Mutating a small helical binder against a yeast cell wall protein

The target is a cell wall protein from the yeast family Debaryomycetaceae, possibly just one domain of it.

Target sequence: MKFGTLSFLALTVASVANAVPVTRGDFKDIHFGVEASNSGSKFDCDPIKKVDSHPHVFSVGGNEGSDLYLTLREDGSLVDQTGRGIYIDPSTGEFGNVDPWGEQTPSCGFEIKDNILIYQGTNDWKACPSGPDKYSLARNDCTGGTDIDLKVLDPHCD

The site is mostly loops, including the target's Thr82 to Gly85 and Val98 to Gly102, with strand residues such as Arg73 and Asp80 alongside. The binder is a helical protein of 85 residues.

Starting sequence: GIVKNMILEKIPSKRPITEEQYEKVEKYLDELVPKTYEELAKEKGISPEEVEEKFYALNAGESNEKYLKKLKKMLKEAEKFLDSQ

Folding the sequences together gives this model.
């Protein structure tokens, strides 16, 4: 098992000005799609949705919005397809976008392991009820929540 | 551009506005944002494209006090415009 800084320090790159062992440890941003995975549940293969009317919380499944597309950066942070950062609320576990007006720092500690998105060493994701047949993506427990993995689709570097 | 989108997202989250008001402020921003880009580009000795890159960095969540202050100023100008309607 490798955390992102060790496994993914290969970058698009100018030379590294590091005086200790020179490795091809440069990290390249990893671009990927993402879907829910939970075999036998209704969530298996569901897209994760970015819904403009709910910019701070992504949805699991549904037909609103656009499929979430992510880029894993060297510092272990994520940006979505609009270049907006990702924030996991430490009190609620809600997985969504930063507030670009400077009120939230992007979450760090993301990495990809075995084509699963990991945060702070775990894959503790939930599909949380948020309305009639609607579900939000979160990390923490929620009433009626269902465990899911976040499966990485078509990972690639530039 | 990115600044216009950020402001057009922010205003409805702060106050109810009509579709007509939304359209009016959108047209106002079509003039305000490029003027602000040109002022910043001149002040900083950079291109307007580089100014836009700084605002994209804010969108990613990167800290930049000067550009955030300018973004907040443009929001206040847009709200002031709406109040004058």
């Amino acid at each position: 098992m490798k955390f992102g800084t060790l496994s993914f320090l290969a970058l698009t790159v100018a030379s590294v000005a590091n005086a200790v062992p020179v490795t091809r440890g440069d990290f390249k941003d990893i671009h990927f799609g993402v879907e829910a995975s939970n075999s036998g549940s209704k969530f298996d293969c569901d897209p994760i949705k970015k819904v403009d009317s709910h910019p701070h919380v992504f949805s699991v499944g549904g037909n609103e919005g656009s499929d979430l597309y992510l880029t894993l950066r060297e510092d272990g942070s994520l940006v979505d397809q609009t270049g907006r950062g990702i924030y996991i609320d430490p009190s609620t576990g809600e997985f969504g976008n930063v507030d670009p007006w400077g009120e939230q720092t992007p979450s760090c500690g993301f990495e990809i392991k075995d084509n699963i998105l990991i945060y702070q060493g775990t894959n503790d994701w939930k599909a949380c009820p948020s309305g009639p047949d609607k579900y939000s993506l979160a990390r923490n427990d929620c009433t009626g929540g269902t465990d899911i993995d976040l499966k990485v689709l078509d990972p690639h570097c530039d | 551009g990115i600044v216009k989108n950020m402001i057009l997202e922010k205003i409805p989250s702060k106050r109810p506005i009509t579709e007509e008001q939304y359209e009016k402020v959108e047209k106002y921003l079509d003039e305000l944002v490029p003027k602000t880009y040109e002022e910043l580009a001149k002040e900083k000795g950079i291109s307007p494209e580089e100014v836009e890159e700084k605002f994209y960095a804010l969108n990613a969540g990167e800290s930049n006090e000067k550009y955030l202050k300018k973004l907040k100023k443009m929001l206040k100008e847009a709200e002031k415009f709406l109040d004058s309607q």

At the outset, the binder's Ile7 and Lys10 in helix 1 and Leu68, Leu71, Lys72 and Leu75 in helix 4 surround the target's Trp101. Binder Glu9 and Asn59 engage target Arg84, and binder Glu62 pairs with target Arg73. Every structure and every effect on binding here is computed, not measured. Mutations always refer to the binder, and the starting design is the current lead until another improves on it.

Note on E9A, N59Q and K72N: predicted binding goes down sharply. The original side chains supply a salt bridge to target Arg84, hydrogen bonds to Thr82 and Arg84, and contact with Trp101, respectively. The variant cannot be placed reliably, and the three effects cannot be separated.

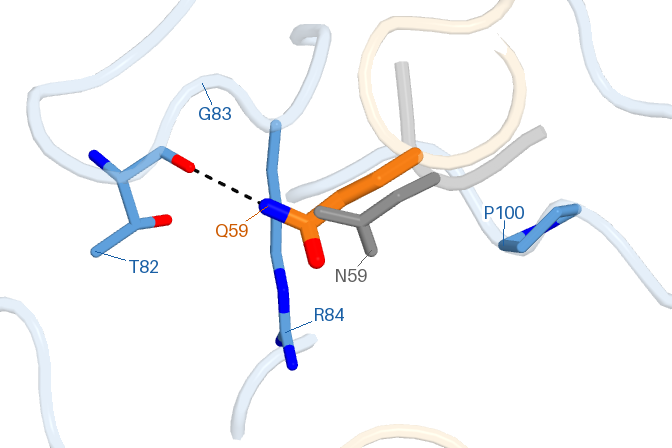
N59Q is shown near target Thr82, Gly83, Arg84 and Pro100, with the old side chain gray, the new one orange and target residues blue. The close-ups each come from a single predicted structure, whose polar contacts are dashed; a bond that most other predictions lack is treated as absent in the text.

Predicted affinity after L58F stands far below that of the current lead. Leu58, in helix 3, only grazes target Pro100. An aromatic ring may be too bulky here, but the variant's placement is too uncertain to tell.

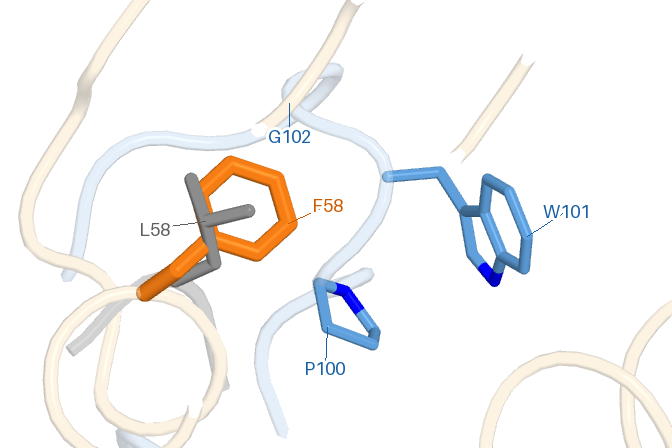
L58F is shown near target Pro100, Trp101 and Gly102, with the variant laid onto the earlier pose.

The computed outcome of P16E, E38K and L58G is a large loss of binding, with no dependable pose. Binder Pro16 and Glu38 make no lasting target contact. Glycine in place of Leu58 could loosen helix 3, though the other mutations may also contribute.

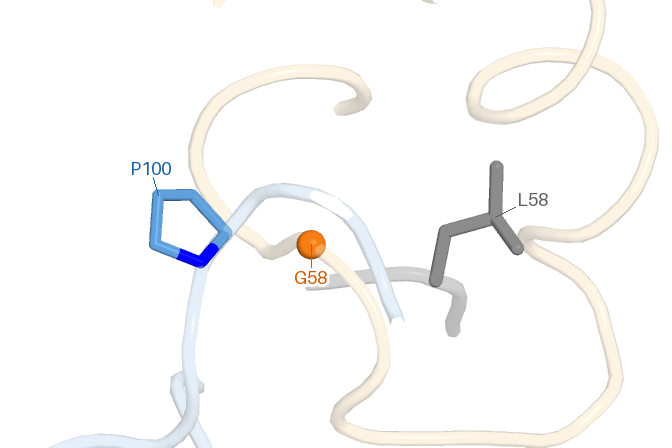
L58G is shown beside target Pro100.

The E62R variant is predicted to bind less strongly than the current lead. The binder's loop glutamate forms a salt bridge with target Arg73, whereas arginine puts a like charge beside it. A new salt bridge to target Asp75 apparently does not compensate.

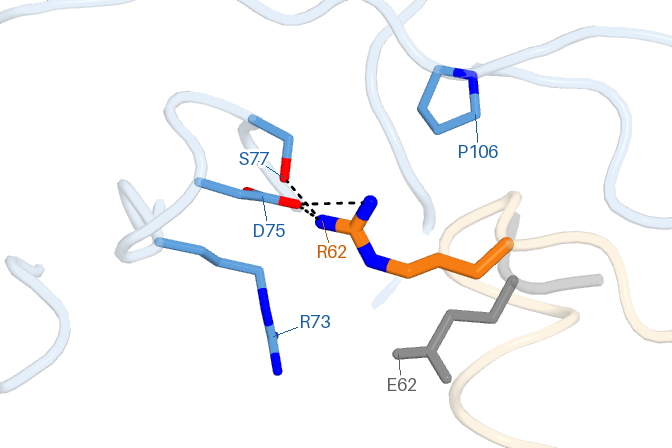
E62R is shown with target Arg73, Asp75, Ser77 and Pro106.

Predicted consequence of A60G: greatly weakened binding. Ala60, in helix 3, lightly brushes target Val79, Gly85 and their neighbors, and the variant has no convincing pose. Losing the methyl group may leave a gap or make the helix too flexible.

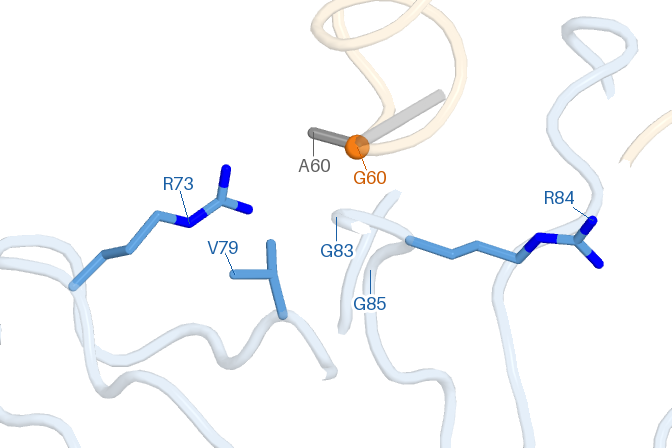
A60G is shown with target Arg73, Val79, Gly83, Arg84 and Gly85.

With A60M, the modelled complex seems much more loosely bound, and its arrangement is again uncertain. Since shrinking and enlarging this side chain both cost heavily, the space against the target probably suits something the size of alanine.

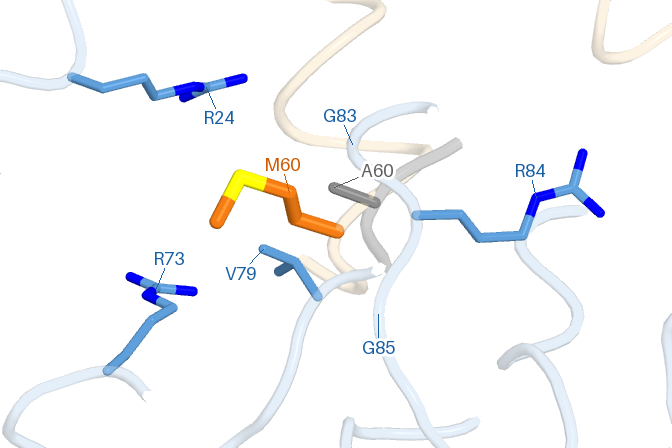
A60M is shown with target Arg24, Arg73, Val79, Gly83, Arg84 and Gly85.

Note on L71A: predicted binding goes up. The alanine in helix 4 still touches target Trp101, and binder Met6 now reaches that ring too. A backbone hydrogen bond to target Gly85 passes from binder Asn59 to Ala60. The smaller side chain plausibly lets the tryptophan settle better between the helices. This design becomes the current lead, and L71A is carried forward.

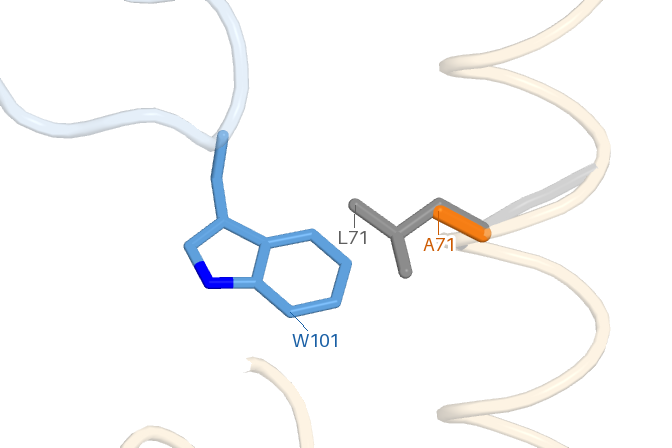
L71A is shown beside target Trp101, with the old binder laid onto the new pose.

Predicted affinity after E9A stands far below that of the current lead. The salt bridge to target Arg84 goes, and the alanine rests against target Pro55. The binder shifts, its Lys10 pairing with target Asp99 while its Asn59 loses a hydrogen bond to Arg84. The glutamate thus appears to help hold the binder in register.

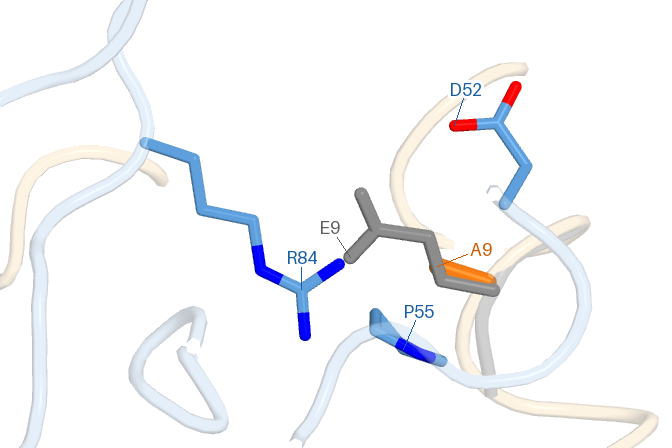
E9A is shown with target Asp52, Pro55 and Arg84, with the old binder laid onto the new pose.

The computed outcome of E53M, Y56T and L75I is a loss of binding. In helix 3, Glu53 and Tyr56 skim target Val16 and Gly83, respectively, and their replacements make no stable contact. Ile75 touches target Trp101 as the leucine does. These small differences do not clearly explain the loss.

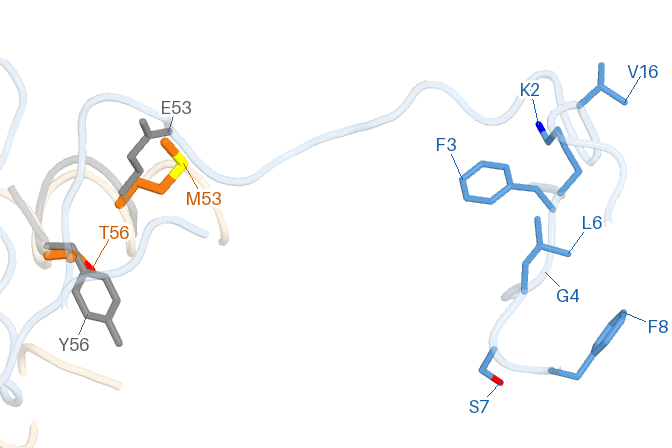
Y56T and E53M are shown with target residues including Phe3, Phe8 and Val16.

The I7V variant is predicted to bind about as strongly as the current lead. Valine is one carbon smaller but still lies against target Trp101, so either branched hydrophobic side chain seems adequate. The lead keeps Ile7.

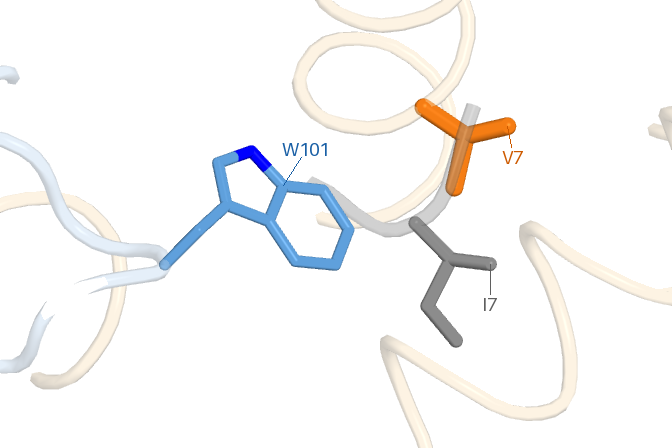
I7V is shown beside target Trp101.

Predicted consequence of I46V, E49K and N59G: greatly weakened binding. Binder position 46 stays clear of the target, and Lys49 gives up the glutamate's contact with target Phe8. Gly59 bonds to target Gly85 through its backbone but lacks the asparagine's hydrogen bonds to Thr82, Gly83 and Arg84. That is a likely cause, though not an isolated one, and new contacts from binder Ile2, Met6 and Tyr56 do not make up the loss.

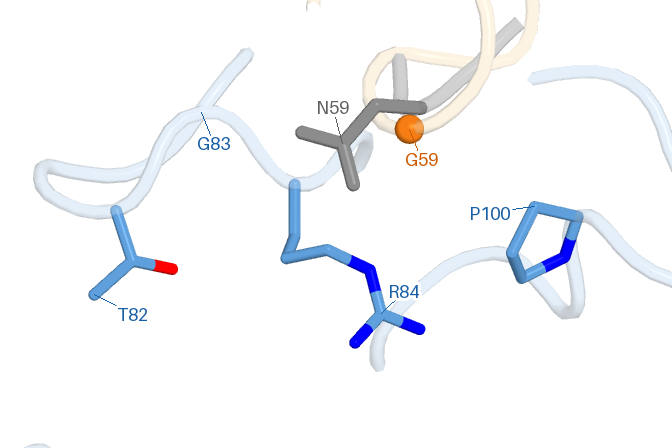
N59G is shown with target Thr82, Gly83, Arg84 and Pro100.

With E53H, A60G and A71S, the modelled complex seems much more loosely bound and has no reliable pose. In the lead, Glu53 grazes target Val16, Ala60 bonds to the Gly85 backbone and Ala71 touches Trp101. A60G is costly alone in the starting design, so this result says little about the other two.

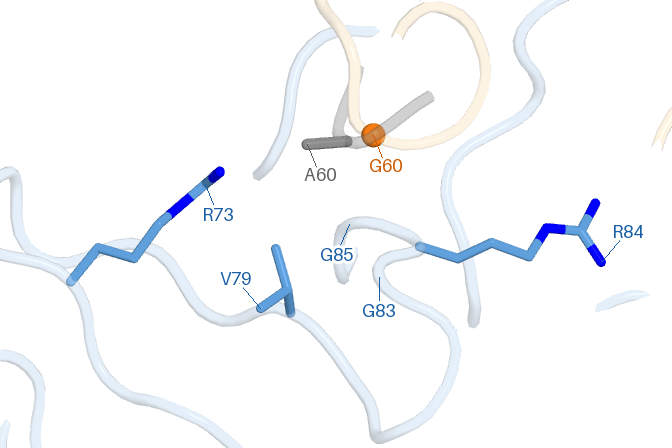
A60G is shown with target Arg73, Val79, Gly83, Arg84 and Gly85.

Note on K10D, E53D and E62S: predicted binding goes up. Where Lys10 simply lies against target Trp101, Asp10 also hydrogen bonds to it and forms a salt bridge with Arg84. Binder Glu9 gains a salt bridge to target Lys50 and a hydrogen bond to Thr82, despite nearing the like charge of Asp80. Asp53 has no lasting contact, Ser62 trades the Arg73 salt bridge for a light touch on Pro106, and Ala60 loses its bond to Gly85. The new polar network is an attractive explanation, but no mutation is tested alone. All three are carried forward in the new current lead.

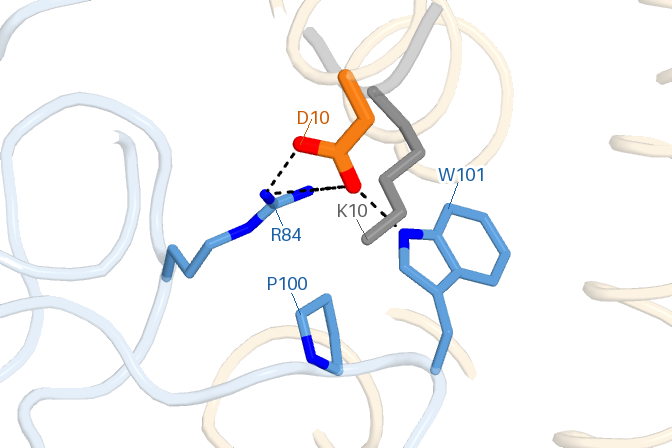
K10D is shown with target Arg84, Pro100 and Trp101, with the old binder laid onto the new pose.

Predicted affinity after M6L, D10S and S13N stands far below that of the current lead. Leu6 still touches target Pro100 and Trp101 but loses a backbone hydrogen bond to Arg84. Ser10 keeps neither polar link of the aspartate, and Asn13 leaves target Pro55. Binder Glu9 also loses Lys50 and Thr82, suggesting that the contacts along helix 1 support one another.

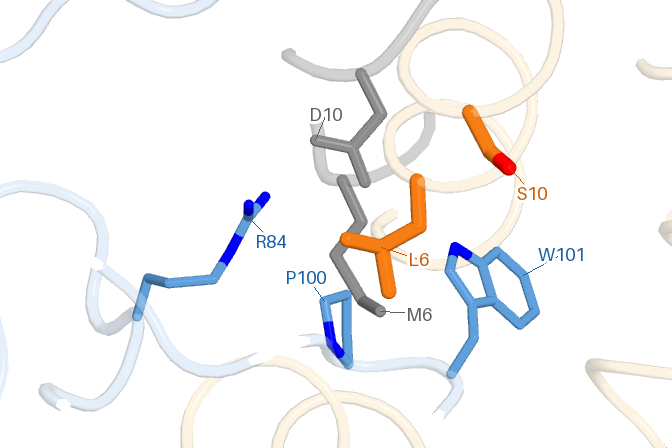
M6L and D10S are shown with target Arg84, Pro100 and Trp101.

The computed outcome of N59I is a large loss of binding. Isoleucine sits against target Gly83 and Arg84 and retains a backbone bond to Gly85, but its side chain cannot replace the amide's hydrogen bonds. Binder Glu9 again lets go of Lys50 and Thr82. This stretch of target appears to need a polar partner, and nonpolar contact is a poor substitute.

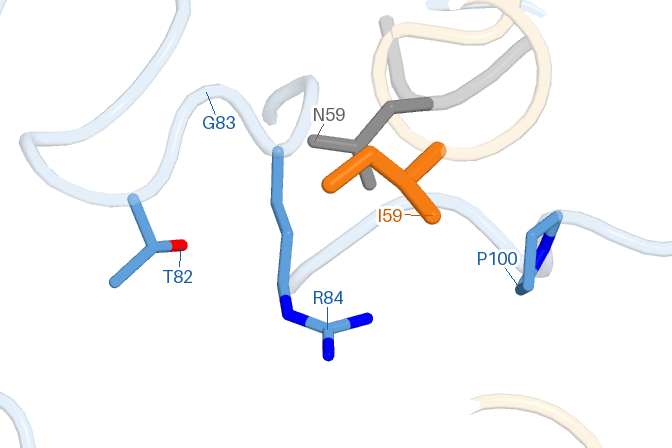
N59I is shown with target Thr82, Gly83, Arg84 and Pro100.

The I2L, I7V and G61F variant is predicted to bind far less strongly than the current lead, and its placement is uncertain. Ile2 only brushes target Thr82, and I7V is tolerated alone in an earlier lead. Gly61 lies close to target Val98 and Gln104 to Pro106, so crowding by phenylalanine is a reasonable but unproven suspicion.

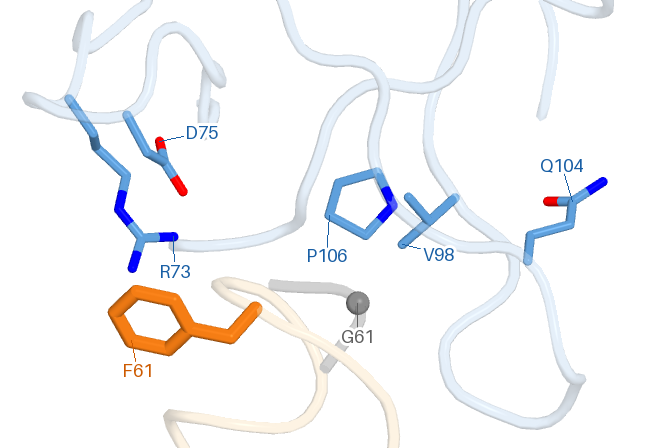
G61F is shown with target Arg73, Asp75, Val98, Gln104 and Pro106, with the variant laid onto the earlier pose.

Predicted consequence of E9D, S62E and A71F: greatly weakened binding. The shorter Asp9 forms neither salt bridge to target Lys50 and Arg84, and Glu62 does not recover Arg73. Phe71 touches Trp101, but the binder shifts: its Met6 leaves Pro100, its Ile7 leaves Trp101, and its Asp10 leaves Arg84 for the like charge of Asp99. Lost reach at position 9 and added bulk at 71 could both contribute.

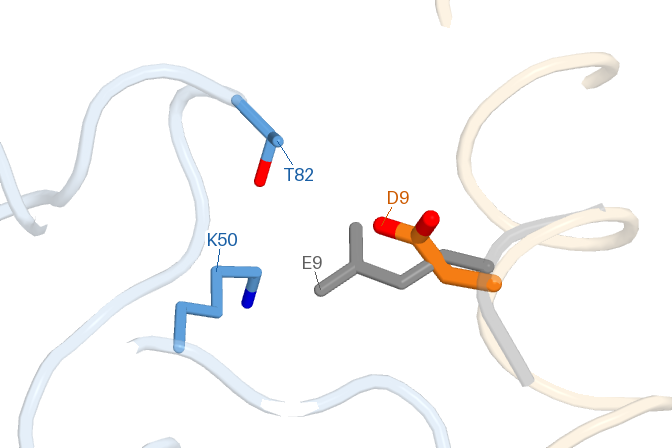
E9D is shown with target Lys50 and Thr82, with the old binder laid onto the new pose.

With A71V, the modelled complex seems much more loosely bound. Valine touches target Trp101 as alanine does, but binder Ile7 loses its contact with the ring. Since alanine also improves on leucine, extra bulk here probably keeps the tryptophan from seating well.

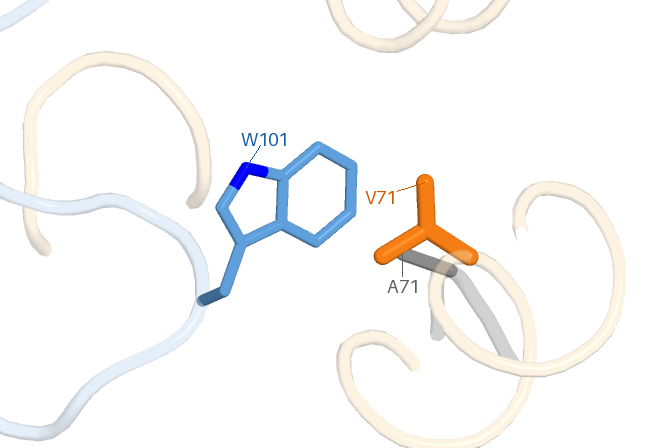
A71V is shown beside target Trp101.

The best design overall carries K10D, E53D, E62S and L71A. It is predicted to bind far better than the starting design, with a confidently modelled interface.

Final sequence: GIVKNMILEDIPSKRPITEEQYEKVEKYLDELVPKTYEELAKEKGISPEEVEDKFYALNAGSSNEKYLKKAKKMLKEAEKFLDSQ

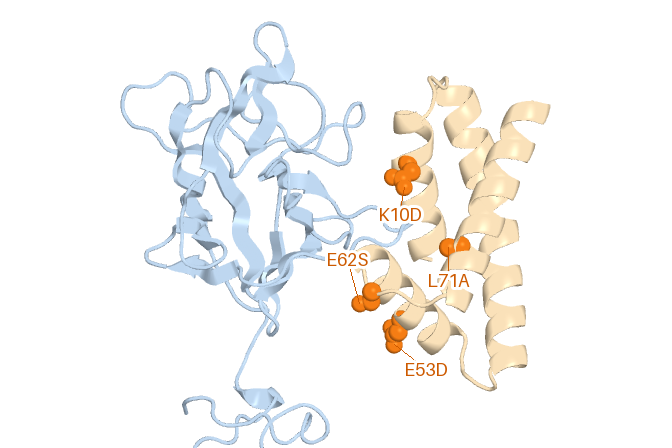
The whole final complex is shown with the target pale blue, the binder pale orange and the side chains that differ from the start as orange spheres.

The predictions favor a binder that cradles the target's Trp101 and makes polar contacts around its Arg84. The cradle uses binder Met6, isoleucine or valine at 7, Leu68, Lys72 and Leu75, with a small alanine at 71. On the polar side, they favor glutamate at 9 to reach target Lys50 and Arg84, and asparagine at 59 to hydrogen bond along Thr82 to Arg84. Aspartate at 10 links Arg84 with Trp101, although its benefit is seen only alongside other mutations.

The predictions also favor keeping Leu58, Ala60 and, less certainly, Gly61. The salt bridge from binder position 62 to target Arg73 appears dispensable, but arginine there is unfavorable. The other things to avoid are bulk at 71, a larger or smaller side chain at 60, and loss of the polar groups at 9 and 59.